The target is a histidine kinase from Actinomycetaceae, and the sequence used here may represent a single domain of it. The site comprises the edge and face of a β-sheet, with adjoining loops, and presents a mixture of aromatic, polar and charged side chains.

Target sequence: MGLFSRPKPAEEAPLTPPISQERLIDLFKERGWHYFVDSDGDLGGTWDDDQFYFMLRGENKEILHIQSLWHLSVPMEKLEEARAFIREWHRTKLWPKAYHRINDEGVVRIFCENSIDWEHGATDAQINQQVSCALGTASEFYRELGAALGM

Starting minibinder, 94 residues: MTLEELIEKLKKLFEEFAKNPKRKEELKPYGVVAYRISPDKGDGKKAVEIQLHEKWLDYVETPEDLEKVNKLLEEIKEVAKEKGYNVKVMIYVG

All structures and binding effects here are model predictions, which experiments might not reproduce.

In the starting design, the binder's third strand runs along the target's edge, with V89, I91 and the following loop residue V93 forming backbone hydrogen bonds to target S39, V37 and Y35. Binder K41 reaches from a loop to the target's acidic D38, D40 and D42. Edits are always to the binder, and each mutant is built on the current lead.

The first mutant combines D40→I, K46→A, K88→R and V89→I. Binder D40 grazes target R101 and F111, K46 meets target N103 and E105, K88 bonds to target D38 and Y53, and V89 pairs with target S39. The mutant is predicted to bind better and becomes the current lead. R88 packs against target D38 while keeping the salt bridge, I89 preserves the pairing, and I40 and A46 make no stable contact. The third strand may account for the gain, though no edit is isolated.

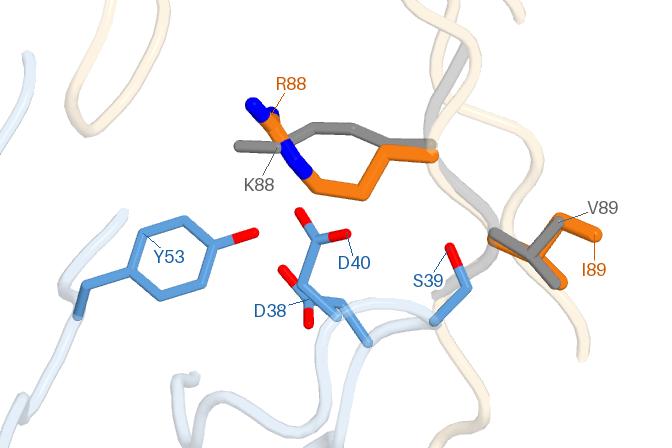
K88→R and V89→I near target D38, S39, D40 and Y53, with old side chains gray, new ones orange and target residues blue. The close-ups each come from a single predicted structure, whose polar contacts are dashed; the text goes by what most predictions agree on, which may be fewer bonds.

K41→F and E49→Y replace the lysine at the target's acidic cluster and a second-strand glutamate hydrogen-bonded to target Q51. This mutant comes out behind in the prediction. The binder shifts, setting F41 against target Y53, L69, F111 and nearby residues, and Y49 against target Y53. Aromatic packing apparently fails to compensate for the lost polar bonds.

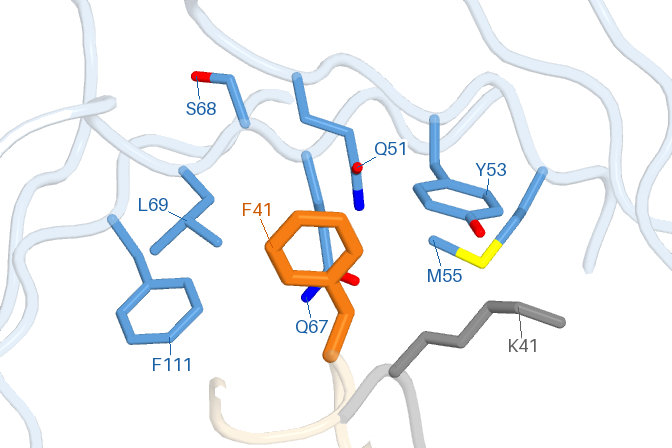
K41→F among target Y53, M55, Q67, L69 and F111.

R36→H, P39→D and E49→L alter the first two strands, where P39 rests on target L69 and F111, R36 brushes target Q51, and E49 bonds to it. The result is a far poorer predicted binder. All three replacements make only marginal contact, and binder R88 loses target D38. A carboxylate probably suits the proline's nonpolar surroundings badly.

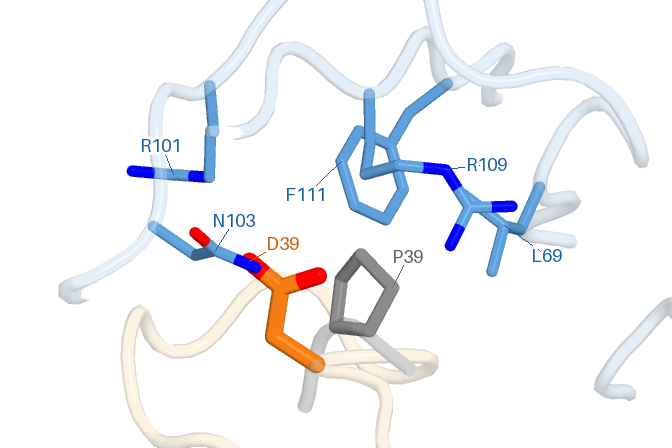
P39→D beside target L69, R101 and F111.

E49→Q changes the same partner of target Q51, while V93→K changes the residue lying against target Y35. Together they are predicted to strengthen binding, and both are kept. Q49 and K93 reproduce the old contacts and binder R88 loses target D38, so the contacts do not explain the gain. A more positive charge may suit this acidic site.

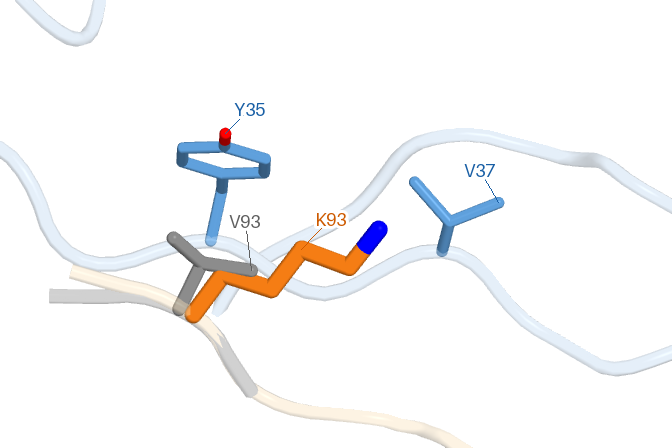
V93→K beside target Y35 and V37.

M90→Q, I91→M, Y92→L and G94→N rework the binder's C-terminal stretch. M90 and Y92 lie against target F36, Y92 also bonds to target T46, and the backbones of I91 and G94 engage target V37 and H34. The mutant is predicted to bind worse. Q90 gains hydrogen bonds to target Q51 and Y53, M91 stays paired and N94 contacts target H34, but L92 loses the T46 bond. Poorer packing around target F36 may contribute, as may repulsion between binder R36 and target R109.

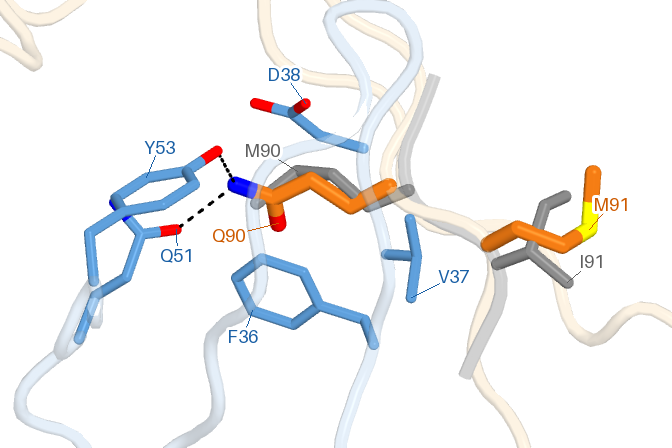
M90→Q and I91→M near target F36, V37, Q51 and Y53.

A46→K and K88→R's reversal, R88→K, restore two starting residues and are combined with G94→N. In the current lead, A46 has no stable partner, R88 forms a salt bridge with target D40, and G94 bonds to target H34. This mutant comes out ahead in the prediction and is carried forward. K46 regains target E105, K88 holds target D40, and N94 bonds to target W33 and H34 while resting on Y35. The asparagine plausibly fastens the strand's end, though the restored salt bridge may matter too.

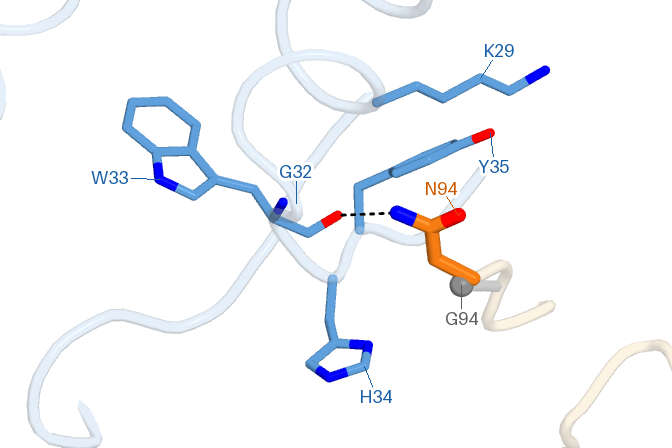
G94→N beside target W33, H34 and Y35.

S38→G, I91→G and N94→Q affect a serine grazing target L69 and R109, the isoleucine paired with target V37, and that terminal asparagine. Predicted binding is far worse, and the binder cannot be placed reliably. Glycine at position 91 may make the pairing strand too flexible.

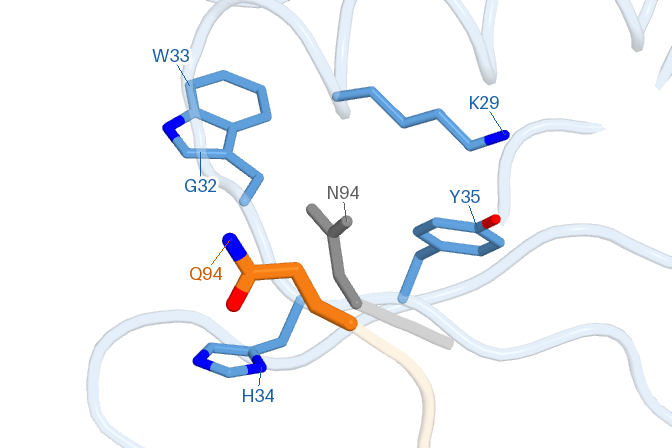
N94→Q with target W33, H34 and Y35.

S38→G appears again with V33→P and I40→D. Besides the serine's slight contacts, I40 lies against target Y53, while loop residue V33 has no stable partner. The mutant is a better predicted binder and becomes the current lead. P33 and G38 make no lasting contact, binder D40 only skims target L69 and F111, and K41 now packs against target D40. The contacts offer little explanation, although altered backbone preferences could help seat the K41 loop.

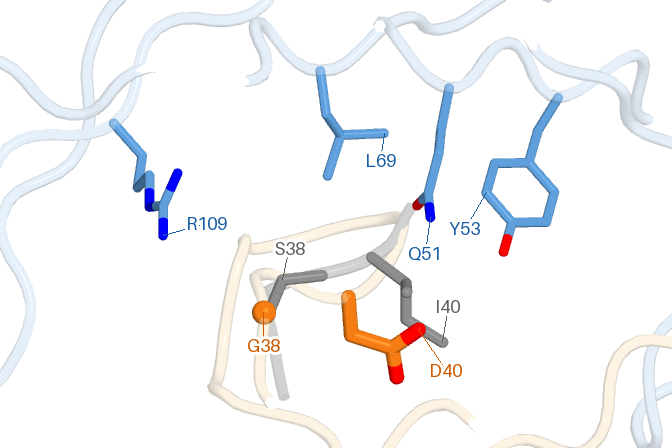
I40→D and S38→G near target Q51, Y53, L69 and R109.

D43→A and V87→M change peripheral residues, the first brushing target R101 and F111 and the second target S39. The pair is predicted to weaken binding greatly. Both replacements remain peripheral, leaving the loss unexplained by contacts; the aspartate might support the shape of its loop.

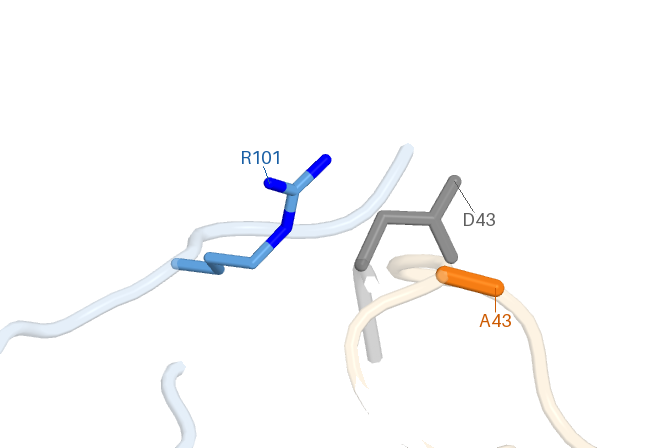
D43→A beside target R101.

D43→E revisits that loop alongside Q49→V, I89→L and Y92→F. Q49 bonds to target Q51, I89 pairs with target S39, and Y92 rests on target Y35 and F36. The mutant falls far behind in the prediction. L89 stays paired, but E43 and V49 have no stable partners and F92 retains only target F36. These losses, and binder D40 approaching the like-charged target D40, probably add up.

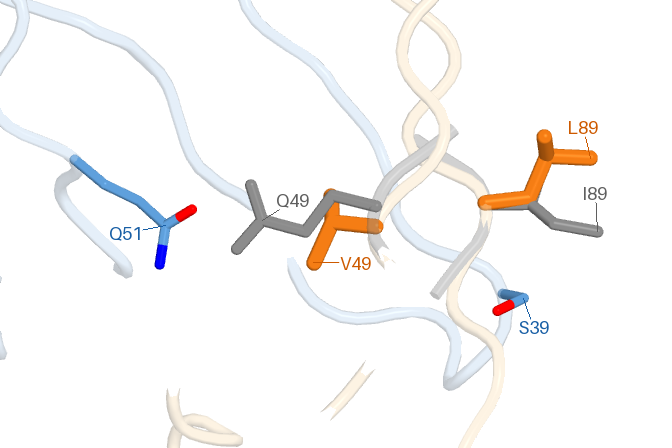
I89→L and Q49→V with target S39 and Q51.

G42→E, K93→E and N94→S replace a glycine whose backbone bonds to target Q67 and the two terminal residues gripping target Y35. This is a much poorer predicted binder. E42 loses the Q67 bond, E93 touches target Y35 without the backbone pairing, and S94 scarcely reaches target H34. A loosened terminus and added negative charge are both plausible causes.

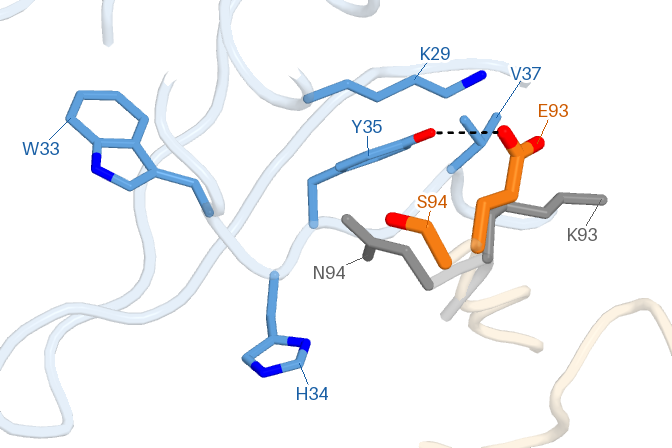
K93→E and N94→S near target W33, H34, Y35 and V37.

P39→D, K88→N and N94→I alter residues that meet, respectively, target L69 and R109, target D40, and the target's W33–Y35 loop. The mutant is predicted to bind far worse. D39 gains a salt bridge to target R109 and N88 bonds to target D38 and Y53, while I94 merely rests on target H34. The new bonds seem insufficient to replace the proline's packing, the lysine's charge and the terminal hydrogen bonds.

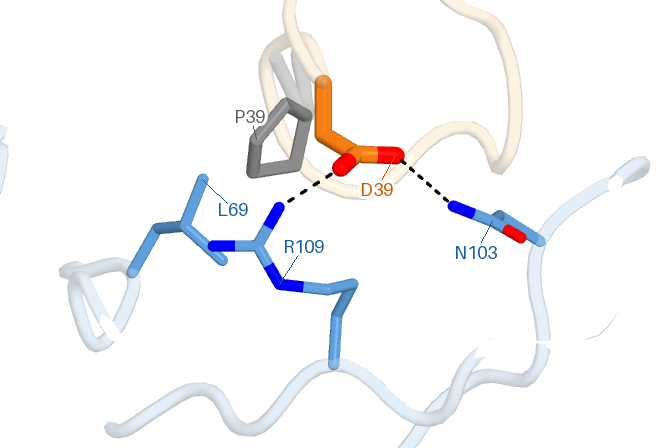
P39→D among target L69, N103 and R109.

W56→A, M90→E and N94→G change a helix residue without stable target contact, the methionine on target F36, and the asparagine on the target loop. Predicted binding weakens sharply, and no dependable arrangement emerges. Charge beside target F36 may be unfavorable, and removing the tryptophan could destabilize the binder's fold.

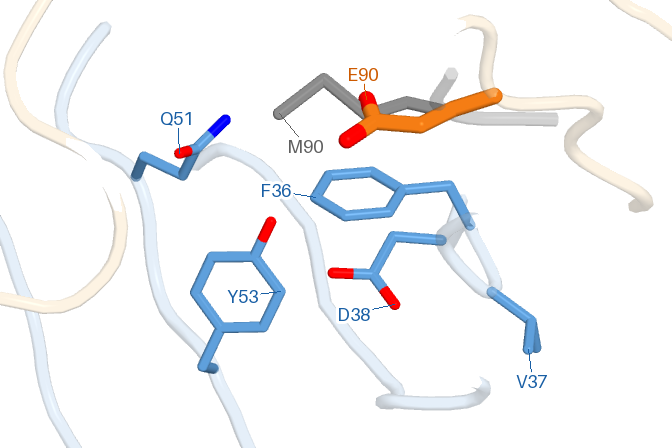
M90→E with target F36, D38 and Y53.

N94→G is also combined with G38→A and G42→K, replacing one glycine without a partner and one bonded to target Q67. The mutant comes out far behind in the prediction. A38 grazes target Q51, K42 has no stable contact, and G94 keeps only the backbone bond to target H34. Position 42 may require a conformation that glycine adopts most easily.

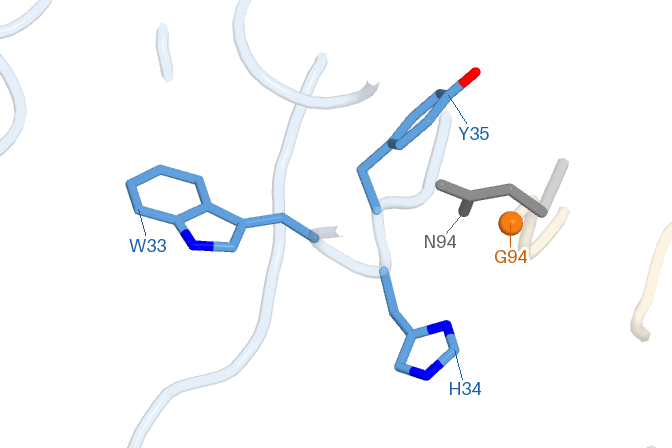
N94→G beside target W33, H34 and Y35.

G42→M, I89→V and N94→Q change the partners of target Q67, S39 and W33–Y35. The result is a far poorer predicted binder. V89 stays paired, but M42 disengages and Q94 moves to target K29. Glutamine retains the amide, yet its extra methylene probably spoils the fit to the loop.

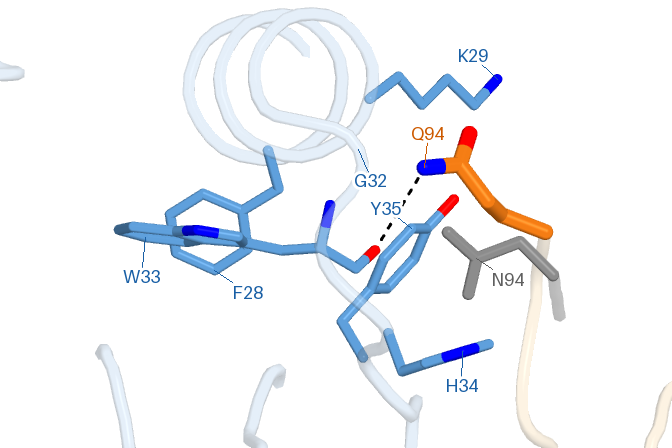
N94→Q near target K29, W33, H34 and Y35.

K41→H, Y85→R and I89→Y replace the lysine at the acidic cluster, a loop residue brushing target E105, and the partner of target S39. They are predicted to weaken binding greatly. R85 stays marginal and Y89 stays paired, whereas H41 hydrogen-bonds to target D42 and Q67 without the lysine's salt bridges. As with phenylalanine, the loss of a long, positively charged side chain is a likely cause.

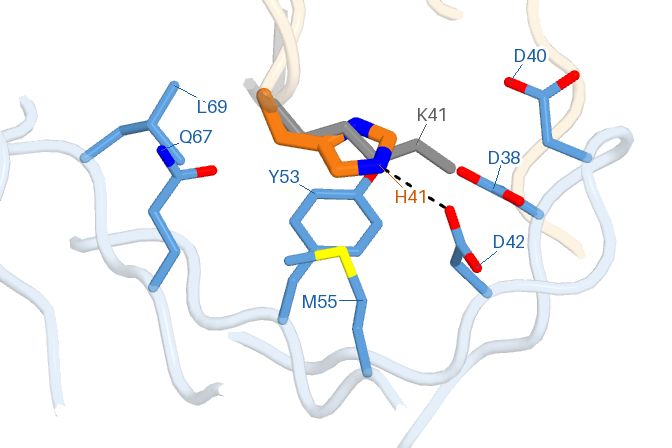
K41→H among target D38, D40, D42, Y53 and Q67.

P39→T, D43→G, Q51→S and I91→W alter the proline on target L69 and R109, light contacts near target R101 and Q51, and the partner of target V37. The mutant is predicted to bind much worse. T39 bonds to target R109 but leaves L69, G43 and S51 contribute little contact, and W91 stays paired. Binder G42 also loses target Q67, suggesting a disturbed loop.

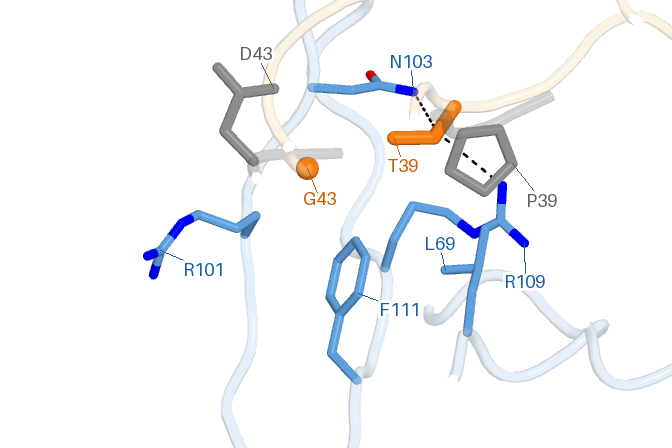
P39→T and D43→G near target L69, R101, R109 and F111.

The best design is therefore the eighth mutant, a far better predicted binder than the start, with a confidently modelled interface. It carries V33→P, S38→G, E49→Q, V89→I, V93→K and G94→N, while positions 40, 46 and 88 have returned to their starting residues.

Final sequence: MTLEELIEKLKKLFEEFAKNPKRKEELKPYGVPAYRIGPDKGDGKKAVQIQLHEKWLDYVETPEDLEKVNKLLEEIKEVAKEKGYNVKIMIYKN

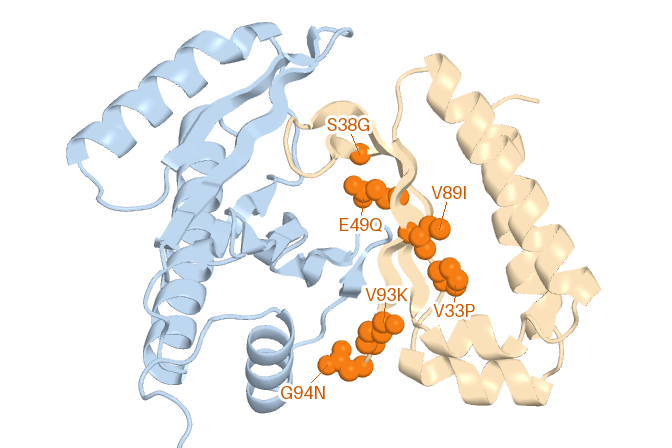
The final complex, with the target pale blue, the binder pale orange and side chains that differ from the start as orange spheres.

The predictions favor a binder that extends the target's sheet, pairing I89, I91 and K93 with target S39, V37 and Y35. They favor nonpolar and aromatic side chains, M90 and Y92, against target F36, and amides at Q49 and N94 for target Q51 and the W33–Y35 loop. Lysines complement the target's acids, with K41 at the aspartate cluster, K88 at D40 and K46 at E105. Around binder K41, the preferred arrangement retains P39 against target L69, along with G42 and D43.

Because the edits come in groups, individual preferences remain inferences. On that basis, the predictions argue against rings at binder position 41, polar replacements at 39, large side chains at 42, acids at 90 or 93, glycine within the pairing strand, and replacing the asparagine at 94.